# An antibody Fv against a helical WXG100 protein from Lentzea

The site on this WXG100 family type VII secretion target from Lentzea posed a problem of mixed chemistry. Its helices placed small alanines among long acidic, basic and amide side chains, so a binder had to cover shallow nonpolar patches while accommodating nearby charges.

Target sequence: MSGNAFEVTTADLDALAKHIGDISDQIQGEARTVRGAAEQVQSTWAGDAAAAFQNLMNRMDEDVRKLNEALREIQAAIASTADVYQRNEEEQKQAVQGIAGRL

Starting Fv: VH: QVQLQQPGAELVKPGASVKVSCKASGYTFTDYFMYWVKQRPGQGLEWIGRITPILGKTNYNQKFKGKATLTVDKSSSTAYMQLSSLTSEDSAVYYCAIGPFDRPYAMEYWGQGTSVTVSS VL: DIVMTQSQKFMSTSVGDRVSVTCKASQNVNNYLAWYQQKPGQSPKALIYSASSRLSGVPDRFTGSGSGTDFTLTISNVQSEDLAEYFCQQGYGGISTFGAGTKLELK

Predicted starting complex, target first:
């Protein structure tokens, strides 16, 4: 263990940021697949049912956008937290070296 | 497809300020860090700072605190760097660049640079 | 500040050679290291991130290695288009610094 058994490591934060990015990409890919399938179906429809379906697809696109924005906000916050952890690692090494020099 | 468009040149007087723009297209503006880099002829590259558009957070090289101010306008997908109290030492090419959040230092796409000339 | 030292300002080479550009950090930066190529009159181009990972479109003759404080960019089978200036950059702790650069020239 490092000097604090309850501490989140820089490697943990890097891995989480990558995982969130992968999830965001996967969500966007699945949304594109659904939209593509929906467009094929809609090309053979007419009337009120087709209009209602288009409105539903527009709402899905907006909800996916909002979800991806939230994921990216979390990802950016994790990157900022990693910066703090990296600086703390150096301060802890210097403090330990100072104590060792005294002993 | 990713494009960072900067003005080619800015000519300014000593003591004035200049605001250099970086217009982004071809990607989602809030998905990336935005960086600024200075290059004087024969001096190599200097990291000025980073702005995180989705958070509004800035990180500055200590050397450039008080000299450079980084801002963004998310509605126009445009980043700005303002340089204040210009001297001949500020004459340089200034690049904007972007990189992903999971590699919070790597500048993977670059603008073509803005040549700032401070006439003295 | 973390100082990045590229001890050779110039390196002479010939097409087909193997050349290694070195970069030393003043303290441990783990693998948070990138390499950039810059040709006269052009913007820098990212080649390597995380010390050894190539960006998309970068030829596999470019190889990054090292960790901690000592890093190397190796160009095997040098081509005429590889004659450029190369910069290392550390990204530890949310503040970056660059090395002073190494210019690769024809012998």
């Amino acid at each position: 263990m490092s000097g604090n058994a309850f501490e989140v490591t820089t490697a943990d934060l890097d891995a989480l940021a990558k995982h969130i990015g992968d999830i965001s990409d996967q969500i966007q890919g699945e949304a594109r697949t659904v939209r593509g399938a929906a467009e094929q179906v809609q090309s053979t429809w007419a009337g009120d049912a087709a209009a209602a379906f288009q409105n539903l697809m527009n709402r899905m696109d907006e909800d996916v956008r909002k979800l991806n924005e939230a994921l990216r906000e979390i990802q950016a916050a994790i990157a900022s937290t990693a910066d703090v952890y990296q600086r703390n690692e150096e301060e802890q090494k210097q403090a330990v070296q100072g104590i060792a020099g005294r002993l | 497809q990713v494009q960072l468009q900067q003005p080619g040149a800015e000519l300014v007087k000593p003591g004035a300020s200049v605001k250099v723009s970086c217009k982004a297209s071809g990607y989602t503006f809030t998905d990336y860090f935005m960086y600024w880099v200075k290059q004087r002829p024969g001096q190599g590259l200097e990291w000025i700072g980073r702005i995180t558009p989705i958070l509004g957070k800035t990180n500055y090289n200590q050397k450039f605190k008080g000299k450079a101010t980084l801002t963004v306008d998310k509605s126009s997908s445009t980043a700005y760097m303002q340089l204040s109290s210009l001297t001949s030492e500020d004459s340089a090419v200034y690049y904007c660049a972007i990189g992903p959040f999971d590699r919070p230092y790597a500048m993977e796409y670059w603008g073509q640079g803005t040549s700032v000339t401070v006439s003295s | 500040d973390i100082v990045m030292t590229q001890s050779q300002k110039f390196m002479s080479t010939s097409v087909g050679d193997r050349v290694s550009v070195t970069c030393k950090a003043s303290q441990n930066v783990n693998n948070y290291l990138a390499w950039y190529q810059q040709k006269p009159g052009q913007s820098p181009k990212a080649l390597i991130y995380s010390a050894s990972s190539r960006l998309s479109g970068v030829p596999d003759r470019f190889t990054g290695s090292g960790s901690g404080t000592d890093f190397t960019l190796t160009i095997s089978n040098v081509q005429s288009e590889d004659l450029a200036e190369y910069f290392c950059q550390q990204g530890y702790g949310g503040i970056s610094t660059f090395g002073a650069g190494t210019k690769l020239e024809l012998k």

All structures and outcomes were computed, not measured, with each effect obtained by comparing predicted interfaces. Binder residues carry H: or L: for the heavy or light chain and are numbered sequentially along each chain; target residues have no prefix. Each variant was built on and compared with the incumbent, the best design up to that point.

## CDR-H2, CDR-H3 and the edge of CDR-L3

The predicted effect of H:I54R/L:Y92F on binding was detrimental. H:I54 had packed against R72 and E73, while L:Y92 had rested on Q86 and hydrogen-bonded to its backbone and to E89. The variant could not be placed reliably. Arginine may have been repelled by R72, but neither substitution was tested alone.

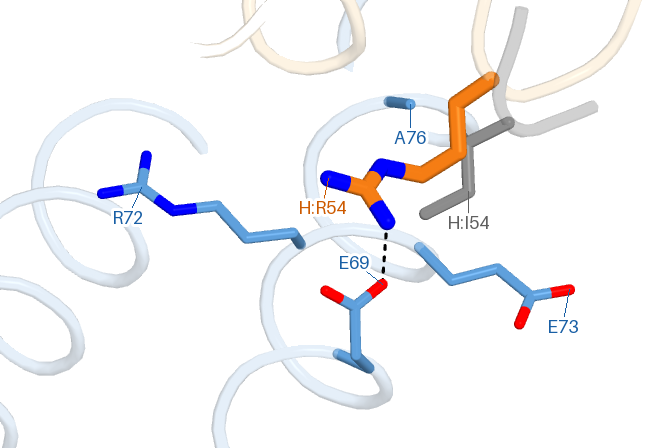
H:I54R near target E69, R72, E73 and A76, with the old side chain in gray, the new one in orange and target residues in blue. Each close-up shows one of several predicted models, with close polar atoms joined by dashes; only those that persist from model to model count as bonds in the text.

Against the incumbent, H:L55F/L:Y92N lost on predicted affinity. H:L55 in CDR-H2 had covered A76, and the binding mode now became uncertain. Phenylalanine may have fitted that shallow patch poorly, or asparagine may have been too short to replace the tyrosine ring on Q86.

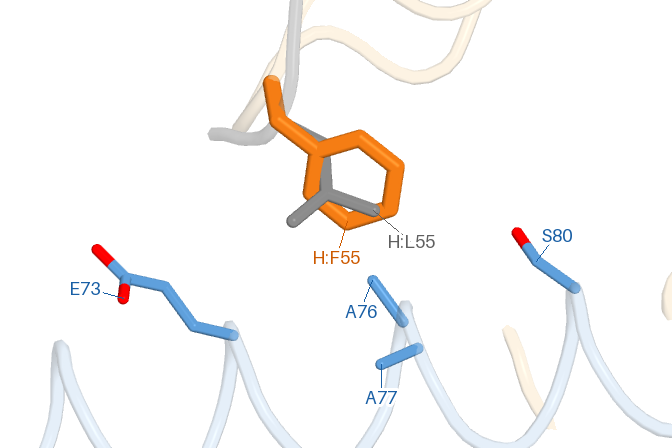
H:L55F near target E73, A76, A77 and S80.

H:F101L, in CDR-H3, raised the modelled affinity. Phenylalanine had contacted R72, Q75 and A76; leucine kept R72 and Q75, and L:Y92 lost its bond to the Q86 backbone. These losses did not explain the gain, although a smaller, more flexible side chain may have fitted the helix more easily. This variant became the incumbent.

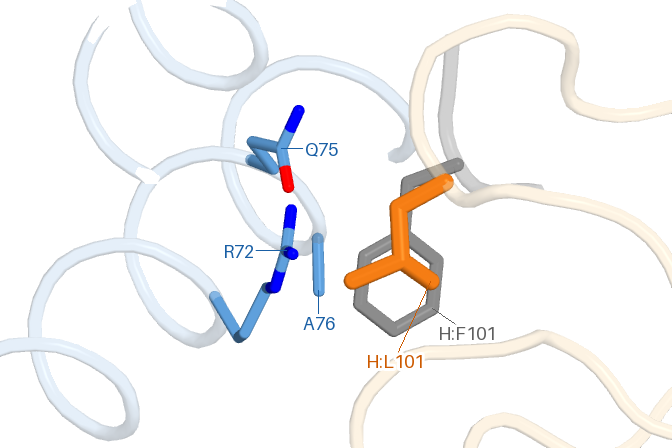
H:F101L near target R72, Q75 and A76.

Under H:I54H/H:L55I, the computed affinity fell sharply. No dependable pose emerged for this pair, which had covered R72, E73 and A76. A polar ring at the first position and altered branching at the second plausibly disturbed their fit.

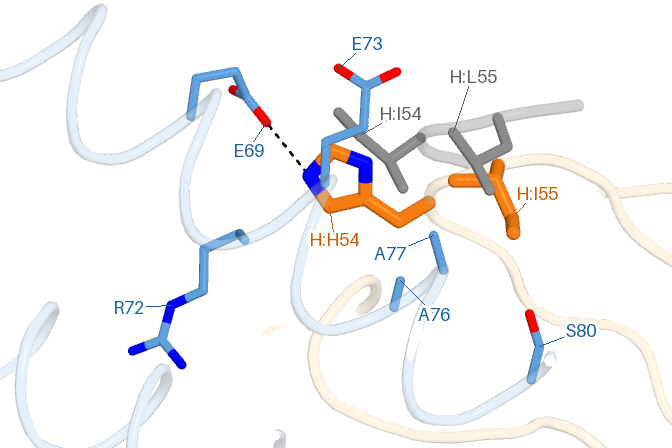
H:I54H/H:L55I near target E69, R72, E73, A76, A77 and S80.

The expected effect of H:K57E/L:Y92F on binding was favorable. In CDR-H2, lysine had merely rested against S80, whereas glutamate hydrogen-bonded to it. L:F92 gave up the tyrosine's bond to E89 but lay against both Q86 and E90, and L:N28 gained a hydrogen bond to E90. Either substitution could have driven the gain, and both were carried forward.

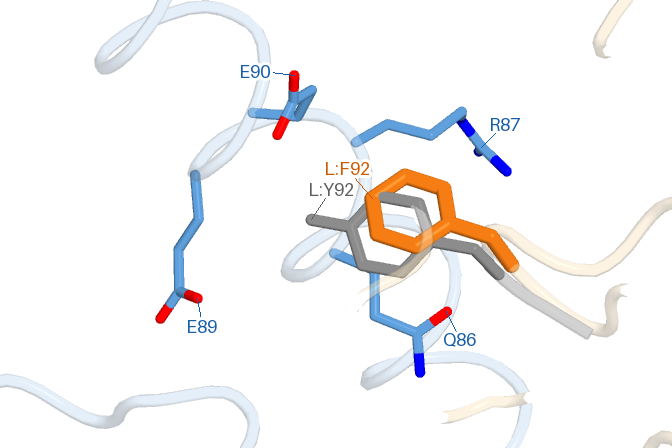
L:Y92F near target Q86, R87, E89 and E90.

## The light-chain loops and adjoining heavy-chain positions

Against the new incumbent, L:Y32F lost heavily on predicted affinity. This CDR-L1 tyrosine had hydrogen-bonded to D14 and packed against D14 and Q86; phenylalanine touched only T10. H:F33 and H:P104 also left A79, and H:D102 left A17. In this background, the hydroxyl appeared to help hold both chains in position.

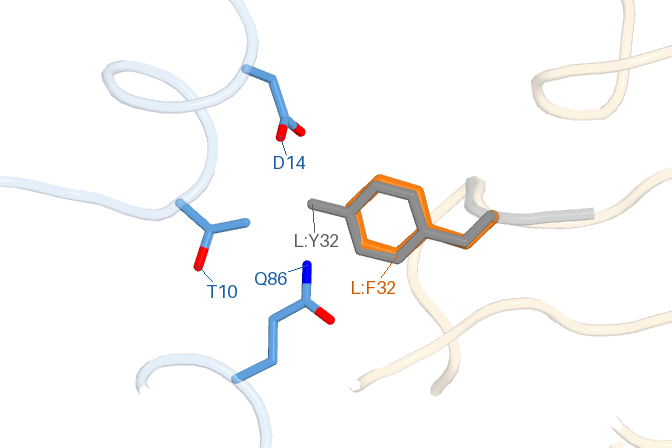
L:Y32F near target T10, D14 and Q86.

L:G93F/L:G94L greatly lowered the modelled affinity. These CDR-L3 glycines had made backbone hydrogen bonds, L:G93 to Q86 and R87 and L:G94 to D83. The variant had no credible placement. Glycine permits close approach and unusual backbone angles, either of which bulky side chains could have prevented.

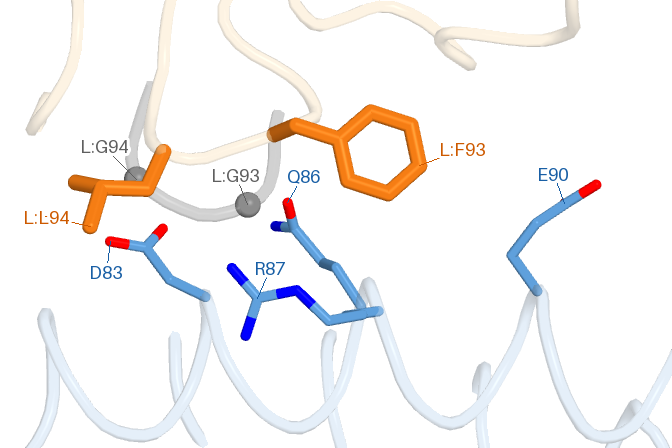
L:G93F/L:G94L near target D83, Q86, R87 and E90.

Under H:N59E/L:G93K, the computed affinity dropped steeply, and the pose was unresolved. H:N59 in CDR-H2 had only grazed D83. Glutamate there risked repulsion from D83, while lysine risked both repulsion from R87 and distortion of the glycine's backbone bonds.

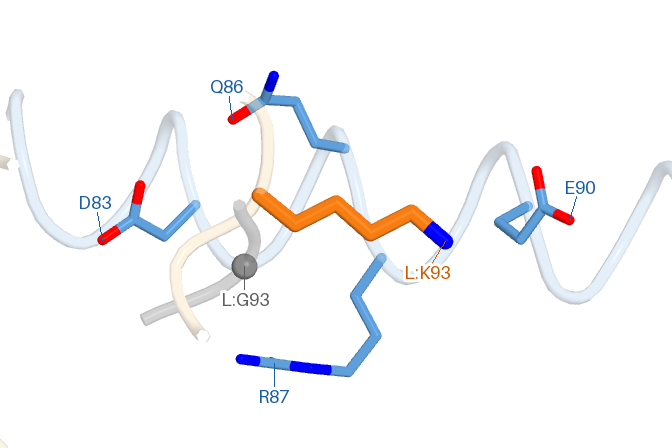
L:G93K near target D83, Q86, R87 and E90.

The predicted effect of H:I54R/L:F92T on binding was strongly detrimental. With no trustworthy pose, the new contacts were unknown. Arginine again replaced the isoleucine beside R72 and E73, and threonine removed the ring spanning Q86 and E90, so packing may have suffered at both ends of the site.

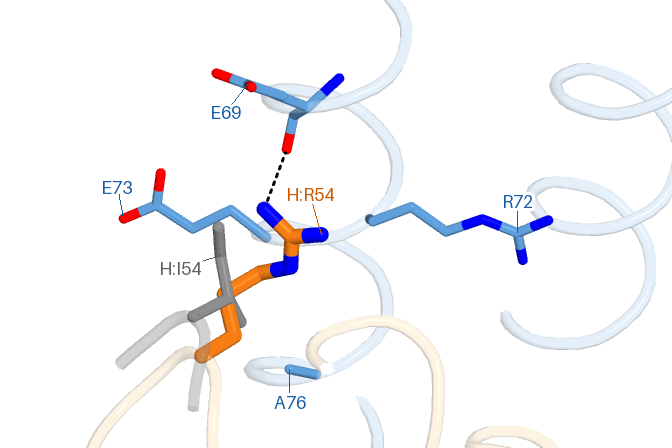
H:I54R near target E69, R72, E73 and A76.

Against the incumbent, L:F92E/L:G93E lost by a wide margin on expected affinity. Although R87 offered a possible salt bridge, the model found no convincing arrangement. Carboxylates near D83 and E90 were probably poor replacements for aromatic packing and the glycine's close backbone approach.

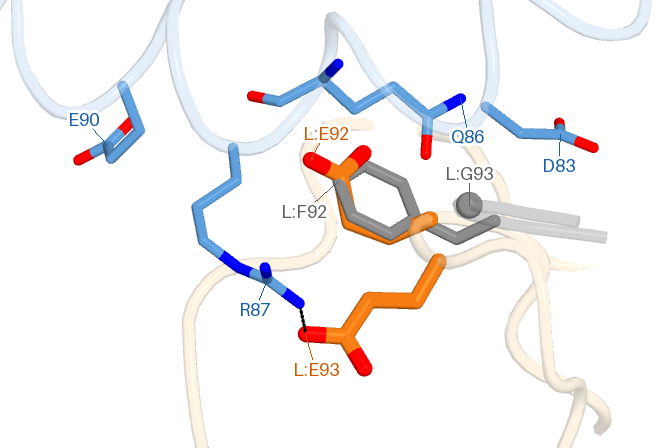
L:F92E/L:G93E near target D83, Q86, R87 and E90.

H:E57N/H:D102N/L:F92Y lowered the modelled affinity. H:N57 preserved the hydrogen bond to S80, but H:N102 only brushed A17 and Q75, where aspartate had packed against A17 and K18. The restored L:Y92 stayed on Q86 and traded E90 packing for its former bond to E89. The L:N28 bond to E90 and the H:P104 contact with A79 also disappeared. This was consistent with a preference for L:F92, without isolating it.

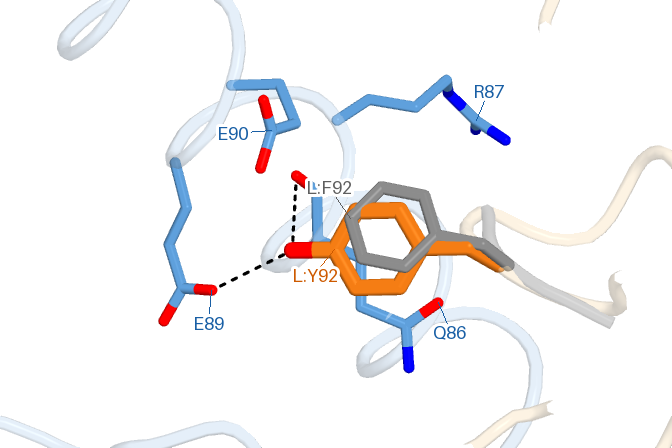
L:F92Y near target Q86, R87, E89 and E90.

Under L:N28Y/L:Y32W/L:G93D, the computed affinity declined severely, and the Fv could not be positioned with confidence. The substitutions replaced residues that had hydrogen-bonded to E90, D14, and Q86 and R87, respectively. Larger side chains throughout may have crowded the light-chain contact.

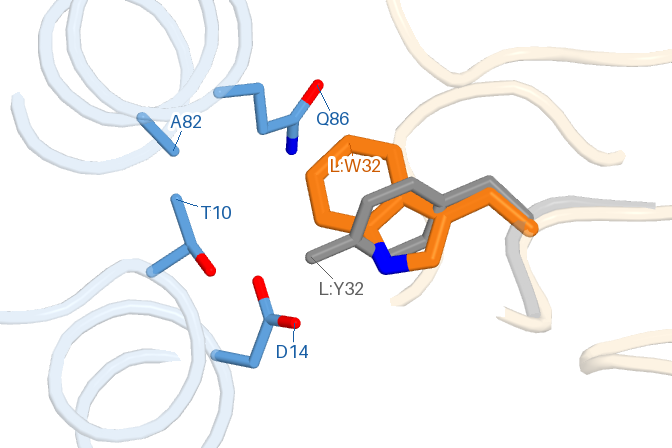
L:Y32W near target T10, D14, A82 and Q86, with the variant laid onto the incumbent's pose.

## CDR-H3 and the flanking first loops

The predicted effect of H:P104R/H:A106V/L:Y32F on binding was favorable. H:P104 had packed on A79, but neither new CDR-H3 residue made a persistent target contact. L:F32 lost D14 yet stayed on Q86, unlike in the single variant. In CDR-H1, H:T28 and H:D31 gained hydrogen bonds to Q28, although H:D31 also approached the like-charged D25. H:F33 left A79, H:D102 left A17, and the H:R50 salt bridge to D83 broke.

Because L:Y32F alone had been harmful, the CDR-H3 substitutions probably changed its context, perhaps by reshaping the loop. All three entered the incumbent.

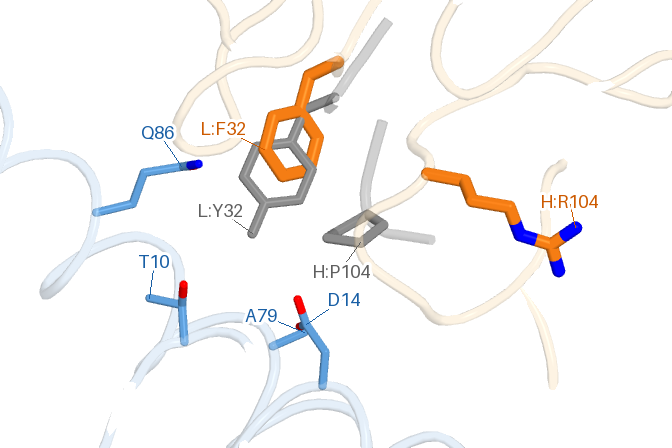
L:Y32F and H:P104R near target T10, D14, A79 and Q86.

Against that incumbent, H:D31I/H:R103Y/L:G93D lost heavily on predicted affinity. H:R103 had formed salt bridges with D14 and D83, packed on A79 and A82, and hydrogen-bonded to Q86; tyrosine merely grazed K18. H:I31 still lay against R72 but lacked the aspartate's salt bridge to it and bond to Q28. L:D93 kept the backbone bond to R87 and added packing and a salt bridge there, but lost Q86.

The pose shifted, separating H:T28 from Q28 and H:L55 from E73 and breaking an H:L101 backbone bond to Q75. Loss of the arginine's network was a plausible, though not isolated, cause.

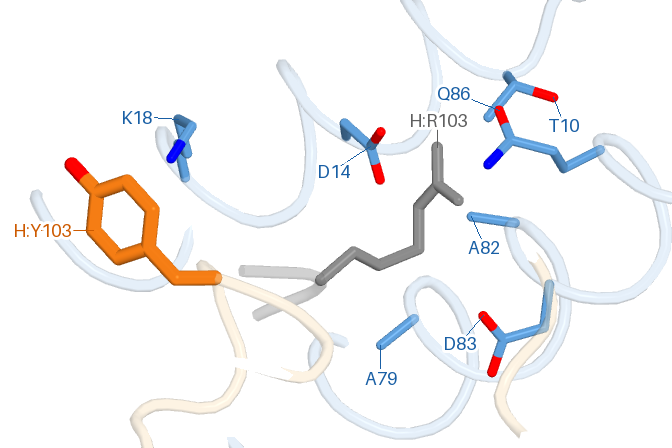
H:R103Y near target T10, D14, K18, A79, A82, D83 and Q86.

H:D102N on its own greatly lowered the modelled affinity. The aspartate no longer had a stable target contact, whereas asparagine packed against K18. H:R50 regained its salt bridge to D83, and H:R104 paired with D14 and touched A79. However, H:T28 and H:D31 lost Q28, and H:I54 lost contact with E69. The aspartate may have shaped the loop beside its arginines, with the new contacts failing to compensate for the rearrangement.

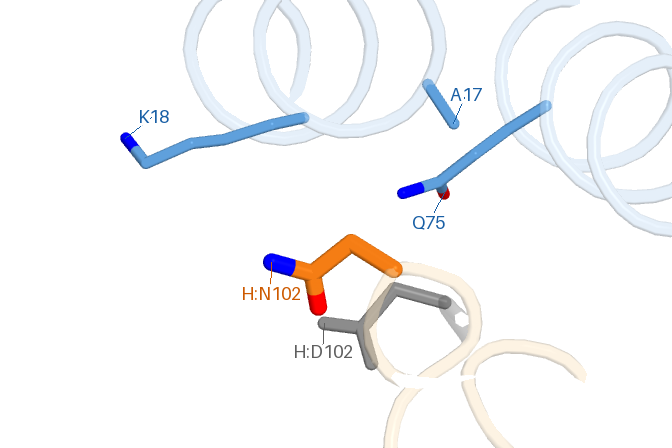
H:D102N near target A17, K18 and Q75.

## The assembled interface

The best design overall carried H:K57E/H:F101L/H:P104R/H:A106V/L:Y32F/L:Y92F. It was predicted to bind far better than the starting Fv, with moderate confidence in its interface.

Final Fv: VH: QVQLQQPGAELVKPGASVKVSCKASGYTFTDYFMYWVKQRPGQGLEWIGRITPILGETNYNQKFKGKATLTVDKSSSTAYMQLSSLTSEDSAVYYCAIGPLDRRYVMEYWGQGTSVTVSS VL: DIVMTQSQKFMSTSVGDRVSVTCKASQNVNNFLAWYQQKPGQSPKALIYSASSRLSGVPDRFTGSGSGTDFTLTISNVQSEDLAEYFCQQGFGGISTFGAGTKLELK

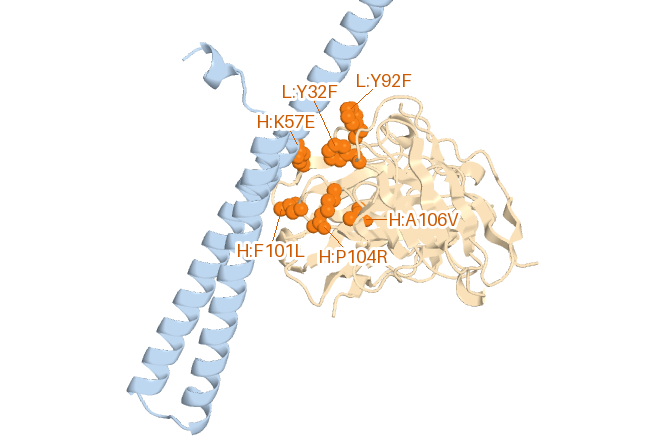
The final complex, with the target in pale blue, the binder in pale orange and side chains differing from the start as orange spheres.

The predictions favored a binder with a charged center and nonpolar packing on either side. H:R103 reached D14 and D83 while covering A79 and A82, and H:Y105 added a hydrogen bond to D83. Aliphatic H:I54, H:L55 and H:L101 covered the stretch from E69 to A76. Phenylalanines at L:32 and L:92 lay against Q86, the latter also reaching E90, and L:G93 offered its backbone to Q86 and R87. Polar side chains secured the margins: H:T28 and H:D31 at Q28, H:D31 at R72, and H:E57 at S80.

The predictions disfavored neutralizing H:D102 to asparagine, even where it made no lasting contact, and removing the L:Y32 hydroxyl without the accompanying CDR-H3 changes. They also argued against replacing H:R103 or the CDR-L3 glycines, placing polar or aromatic groups at H:54 and H:55, and putting nonaromatic residues at L:92, although that evidence came only from combined substitutions.